# Design review: a minibinder for a Paenibacillaceae LytTR-type protein

The target is an HTH LytTR-type domain-containing protein from Paenibacillaceae.

Target sequence: MTLKDRNVYEDFDVETDILFFKVGSLGLVIFHGSNYNIKKRMSAEEINRLIGSGTFQPAGSDCYVNIGKISAIEEGTVYFGGRGPDHKRLPVSRWRVHSLRTRLTTHGGKQAQ

Starting binder: DNENLPIDIEDYDPEEVKKMNFAKKKKYVKKYVKVRAKKLSEESKRALRYILYEDFGLTPKEIEEVIKLLQ

All structures here are computed, and every effect on binding is a prediction, not a measurement.

## Helix 3 and the charged contacts

The first candidate combines E43L and R46K and is far less likely to bind, by the model, than the starting binder. Both positions lie in binder helix 3. E43 only grazes target S34 and Y36, but R46 rests against target D11, hydrogen-bonds to its backbone and forms a salt bridge with target D17. The candidate has no reliable bound pose. Lysine keeps the charge but may be unable to serve both partners as arginine's broad guanidinium group does, although E43L could share the blame.

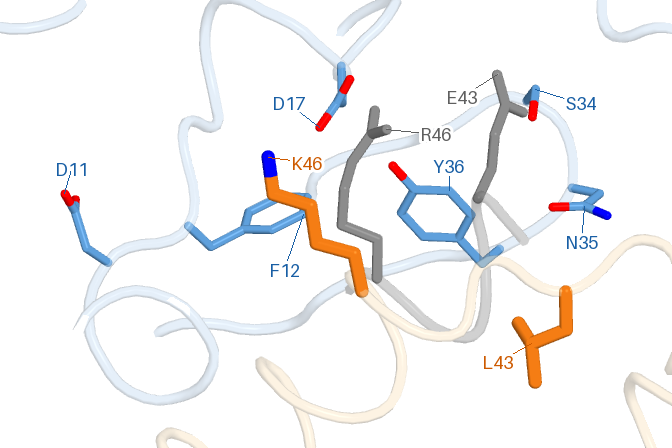
R46K and E43L near target D11, D17, S34 and Y36, with old side chains gray, new ones orange and target residues blue. These views use one predicted model apiece and draw its polar contacts as dashes; the text counts only contacts that most of the models share.

Swapping E10N and Y50I together is expected to reduce affinity sharply. In the parent sequence, binder loop residue E10 forms a salt bridge with target K39, while Y50 on helix 3 lies against target E10 and F12. The model cannot place this candidate with confidence. It gives up both a charge pair and an aromatic surface, and either loss might be responsible.

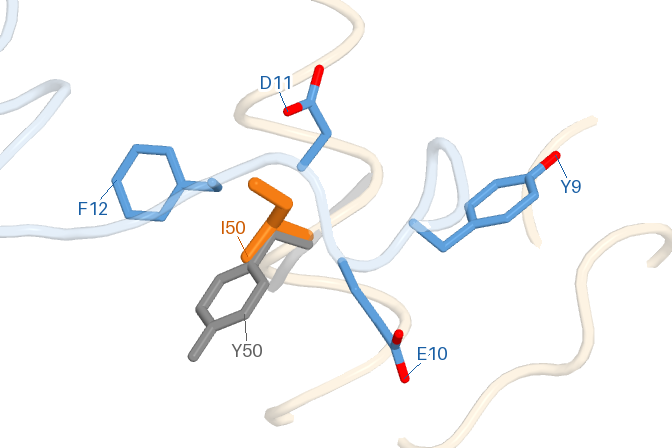
Y50I laid onto the parent's pose, beside target Y9, E10, D11 and F12.

With Y50W and D55E, both in helix 3, the binder is less likely to bind, by the model. Tryptophan keeps the contact with target F12 but loses the one with target E10. The longer E55 makes a salt bridge with target K40, which D55 hardly reaches. The added bridge does not make this pair an improvement, perhaps because tyrosine fits position 50 better.

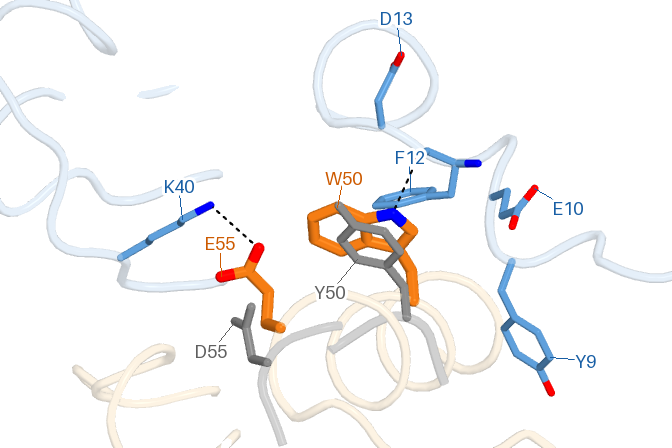
Y50W and D55E with target E10, F12 and K40.

R49I alone is expected to reduce affinity greatly. Binder R49, on helix 3, leans on target Y9, and with isoleucine there no dependable complex emerges. Arginine is long and flexible and can lay its charged end over an aromatic ring, which a short, branched side chain probably cannot replace.

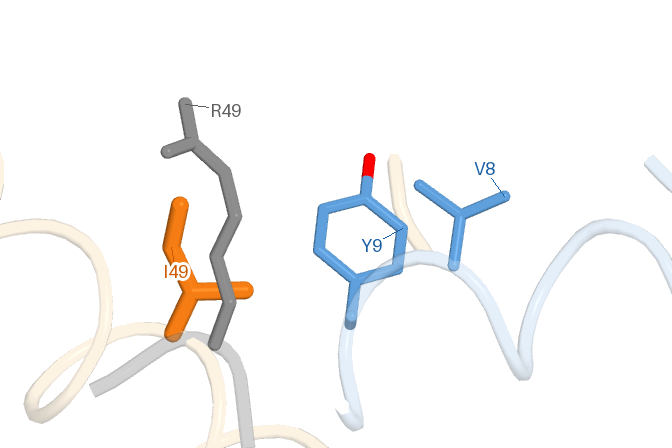
R49I beside target V8 and Y9.

By the model, D55W leaves the binder less likely to bind. Where aspartate only brushes target K40, tryptophan settles against target V14, I38 and K40. Elsewhere, however, binder R46 stops packing against target D11. The bulky ring may nudge helix 3 out of position, so that new contact at one end costs fit at the other.

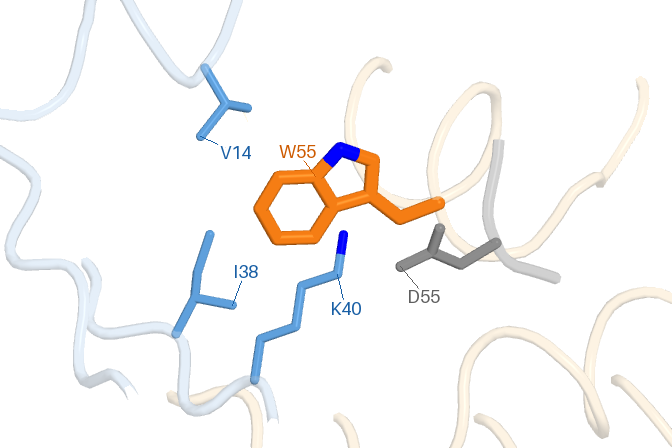
D55W among target V14, I38 and K40.

## Strand 1 and the loop before it

The candidate carrying I7S and I9R is much less likely to bind, by the model. The two isoleucines belong to binder strand 1, which pairs with the target through backbone hydrogen bonds: I7 to target N37, and I9 to target N37 and K39. Their side chains cover target Y36 and I38, respectively. No trustworthy pose remains after the swaps. Isoleucine is hydrophobic and favors strands, so polar replacements plausibly weaken both packing and pairing.

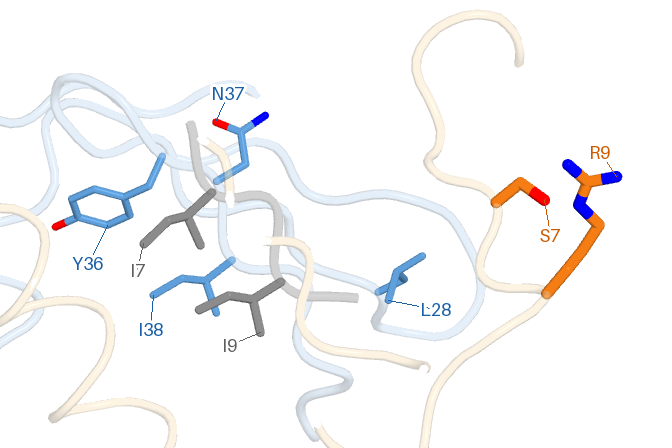
I9R and I7S overlaid on the parent's pose, with target L28, Y36, N37 and I38.

Pairing I9H with E64V is expected to reduce affinity severely. Binder I9 sits against target I38, and E64 on helix 4 hydrogen-bonds to target Y9. Histidine puts a polar ring into the strand, while valine's side chain cannot hydrogen-bond at all. The bound arrangement is too uncertain to read, and the two effects cannot be separated.

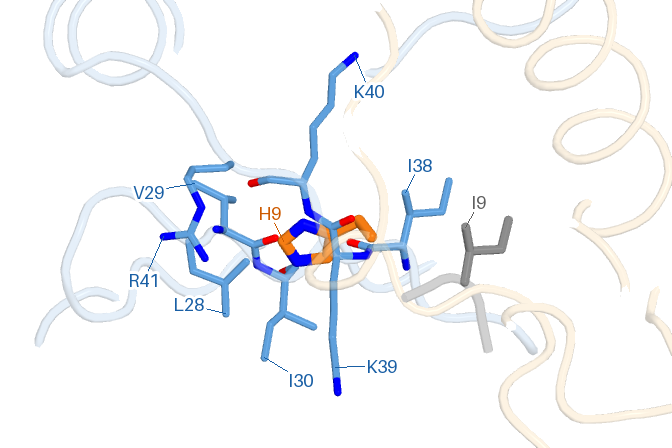
I9H placed on the parent's pose, near target L28, I30, I38 and K39.

P6N makes the binder far more likely to bind, by the model, and this candidate replaces the starting binder as the parent sequence. In the loop just before strand 1, proline touches target N35 but has no backbone NH to donate. Asparagine keeps that contact and adds a backbone-to-backbone hydrogen bond with N35. Binder N4 also gains packing and a hydrogen bond to the backbone of target D86, and binder R46 meets target F12, while binder P60 leaves target Y9. A likely explanation is that removing proline extends the strand pairing. Whether asparagine itself is needed is untested.

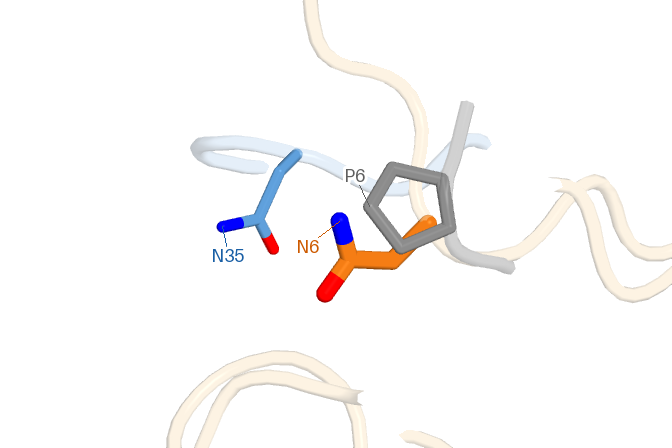
P6N next to target N35.

## Helix 3 at the target's aromatic residues

Y12M with A47G is expected to reduce affinity steeply relative to the new parent sequence. Binder Y12, in a loop, has only marginal contact with target K40, whereas A47 on helix 3 nestles against target F12 and Y36. The model finds no convincing placement for the candidate. Glycine removes the methyl group that meets those rings and tends to loosen helices, making A47G a reasonable suspect, though it is not tested alone.

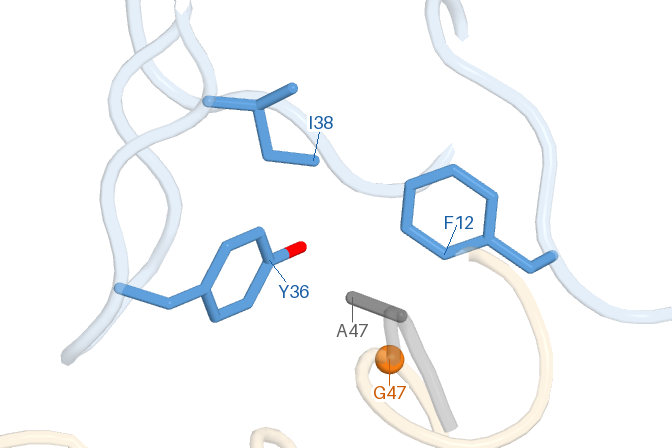
A47G superimposed on the parent's pose, with target F12, Y36 and I38.

The R49W candidate is far less likely to bind, by the model. Tryptophan still lies against target Y9, as arginine does, and the only contact lost is the hydrogen bond from binder N4 to the backbone of target D86. These contacts do not readily explain so large a drop. Together with R49I, the result suggests that arginine's charge or flexibility matters more here than hydrophobic bulk.

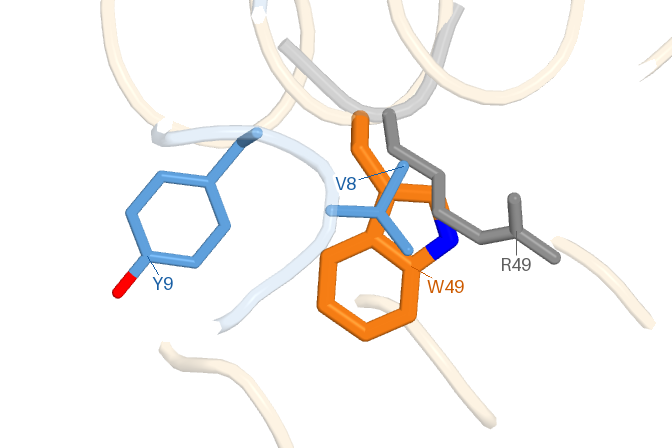
R49W alongside target V8 and Y9.

## Strand 1 and its flanking loops

Together, E3M and D8K are expected to reduce affinity by a wide margin. Binder E3, in the N-terminal loop, just skims target P85, and strand residue D8 lightly touches target N37 and K39. The candidate yields no credible pose, which such faint contacts do little to explain. Charge may matter: two acids disappear, and a lysine arrives near the positive target K39.

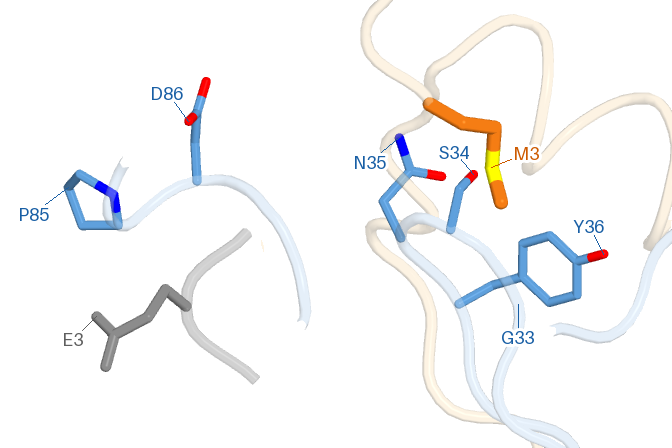
E3M laid over the parent's pose, near target N35, P85 and D86.

I9V leaves the binder about as likely to bind, by the model, and is not carried forward. Valine preserves the backbone hydrogen bonds to target N37 and K39 and the contact with target I38, while binder I7 picks up packing against target Y36. Both isoleucine and valine are hydrophobic and β-branched, which appears to count for more than the extra carbon.

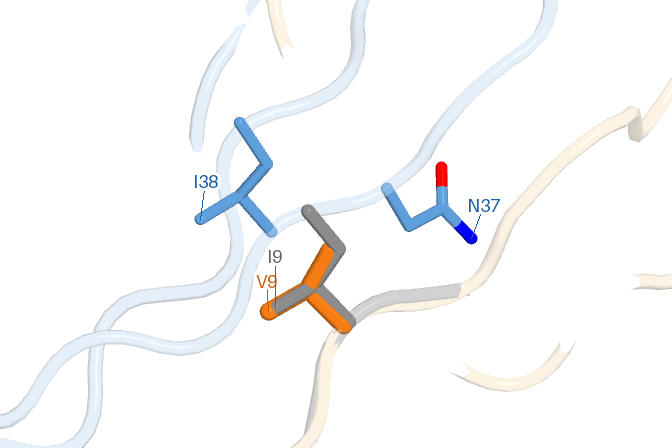
I9V with target N37 and I38.

A candidate with N2H and I9D is much less likely to bind, by the model. In the parent sequence, binder loop residue N2 rests on target K88, and I9 covers target I38. The new complex cannot be modeled reliably. Aspartate is a poor strand former and would put a charge against a hydrophobic neighbor, an explanation consistent with the other swaps at position 9, though N2H may contribute.

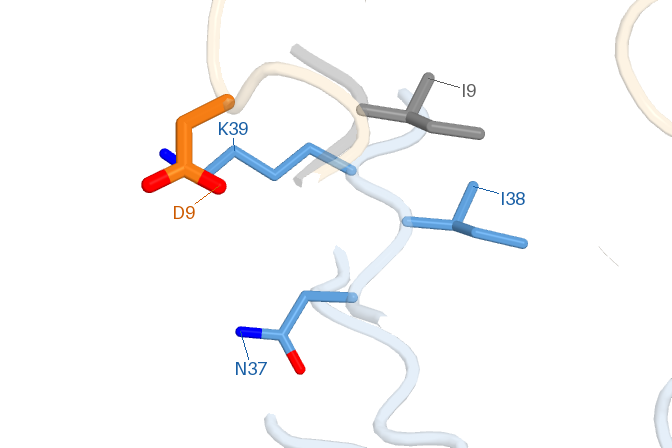
I9D set onto the parent's pose, beside target N37, I38 and K39.

Introducing L5M and Y12L is expected to reduce affinity heavily. These loop positions flank the binder strand: L5 lies against target Y36 and N37, and Y12 scarcely reaches target K40. Both replacements are hydrophobic, yet the model settles on no clear pose, and the cause remains open. Both candidates that replace Y12 fare badly, so it might support the binder's own fold.

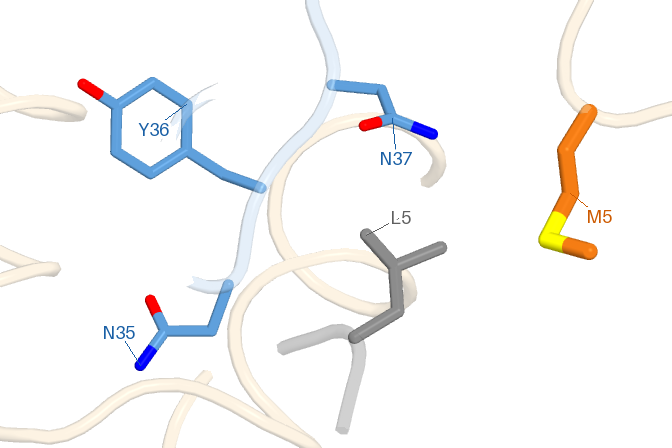
L5M overlaid on the parent's pose, with target N35, Y36 and N37.

## Around target S34, N35 and Y9

D8E and E43D together are expected to enhance affinity, and both join P6N in the parent sequence. On the strand, E8 keeps only a light touch on target N37. On helix 3, the shorter D43 hydrogen-bonds to target S34, where E43 merely grazes target S34, N35 and Y36. Binder Y53 gains a hydrogen bond to target N7 and binder P60 returns to target Y9, although binder E54 comes close to the like-charged target E10.

The hydrogen bonds from binder N4 to target D86 and from binder S44 to target N35 are lost, as is binder R46's contact with target F12. The new bond at D43 is a plausible source of the gain, but neither swap is isolated.

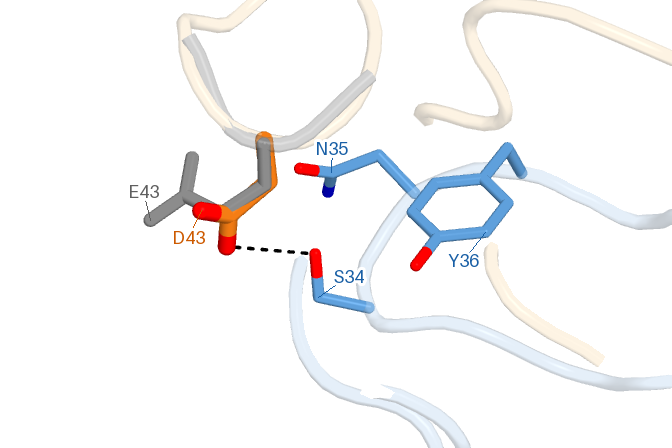
E43D beside target S34, N35 and Y36.

By the model, L5A plus P60S gives a candidate less likely to bind than this updated parent sequence. Alanine in the binder loop still reaches target Y36 but loses leucine's contact with target N37. Serine on helix 4 meets target Y9, as proline does. The thinner packing at position 5 may explain the decline, although losing proline's rigidity could also matter.

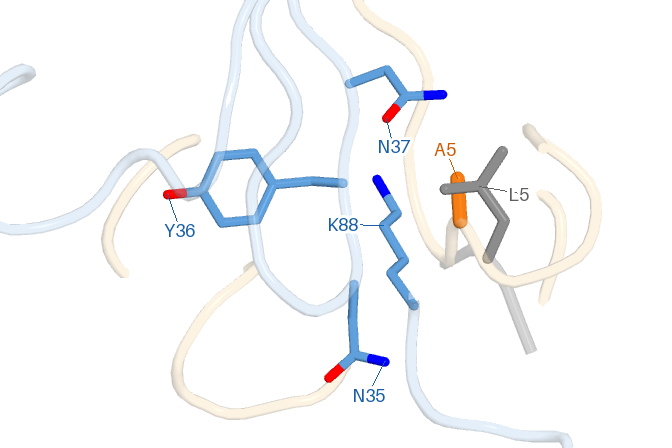
L5A near target N35, Y36, N37 and K88.

Y53F is expected to leave affinity essentially unchanged, and the parent sequence keeps its tyrosine. Binder Y53, on helix 3, hydrogen-bonds to target N7 and contacts target N7, Y9 and E10. Phenylalanine retains only the contact with Y9. The hydroxyl therefore seems to add little, perhaps because water is an equally good partner for it.

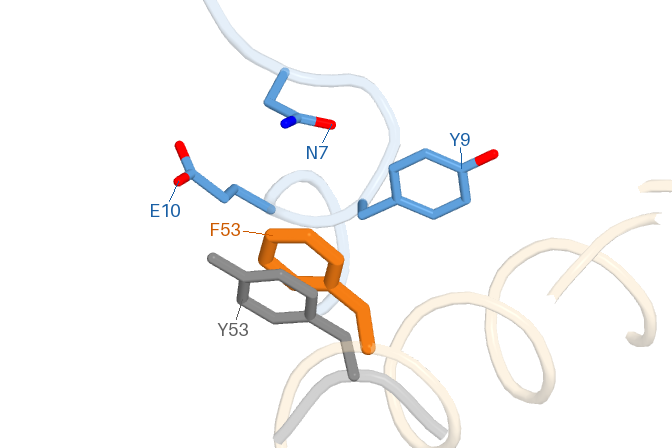
Y53F with target N7, Y9 and E10.

With S44A, the binder is about as likely to bind as before, by the model, and the swap is not kept. Serine and alanine at this helix 3 position both sit at the fringe of target N35 and Y36. Elsewhere, binder D55 gains a salt bridge with target K40 and binder E64 meets target Y9, while hydrogen bonds disappear between binder D11 and the target R41 backbone and between binder Y53 and target N7. These shifts may offset one another or simply be minor.

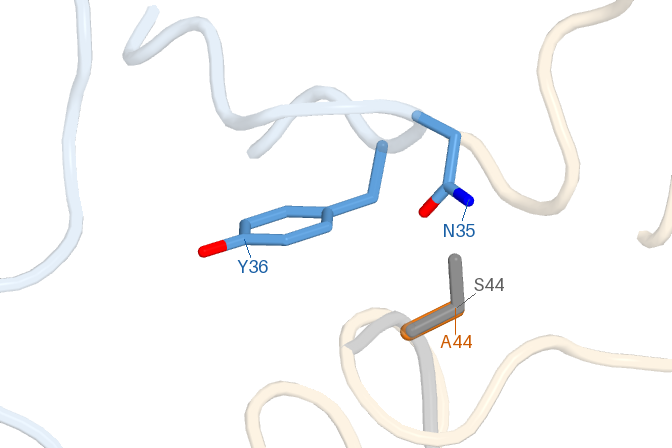
S44A next to target N35 and Y36.

## The whole interface

The best design carries P6N, D8E and E43D. Its interface is modeled with confidence, and it is far more likely to bind, by the model, than the starting binder.

Final binder: DNENLNIEIEDYDPEEVKKMNFAKKKKYVKKYVKVRAKKLSEDSKRALRYILYEDFGLTPKEIEEVIKLLQ

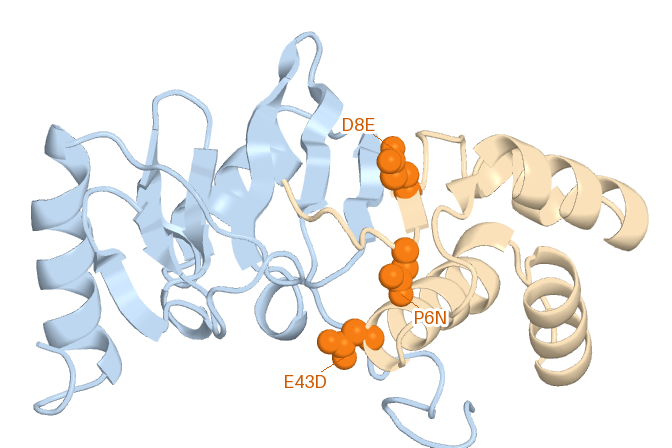
The whole final complex, with the target pale blue, the binder pale orange and side chains that differ from the start as orange spheres.

The predictions favor a binder that pairs its backbone with target N35, N37 and K39. The clearest gain comes from asparagine in place of proline at binder position 6, probably by freeing the backbone to hydrogen-bond. Binder position 9 suits a β-branched hydrophobic residue, isoleucine or valine, against target I38, while binder L5 and I7 cover target Y36. Just past the strand, the binder's acidic E10 and D11 complement target K39 and R41.

On helix 3, the favored pattern is arginine at 49 against target Y9, alanine at 47 against target F12 and Y36, tyrosine at 50 over target E10 and F12, and arginine at 46 reaching target D11 and D17. Of these, only R49 is supported by single swaps. Aspartate at binder position 43, facing target S34, is favored together with glutamate at position 8. Binder position 53 tolerates phenylalanine, and position 44 tolerates alanine.

The predictions argue against isoleucine or tryptophan at binder position 49, and against tryptophan at 55 despite its added contacts. With the caution due to paired swaps, they also disfavor polar or charged side chains at 7 and 9, lysine at 8, glycine at 47 and replacement of binder L5 or Y12.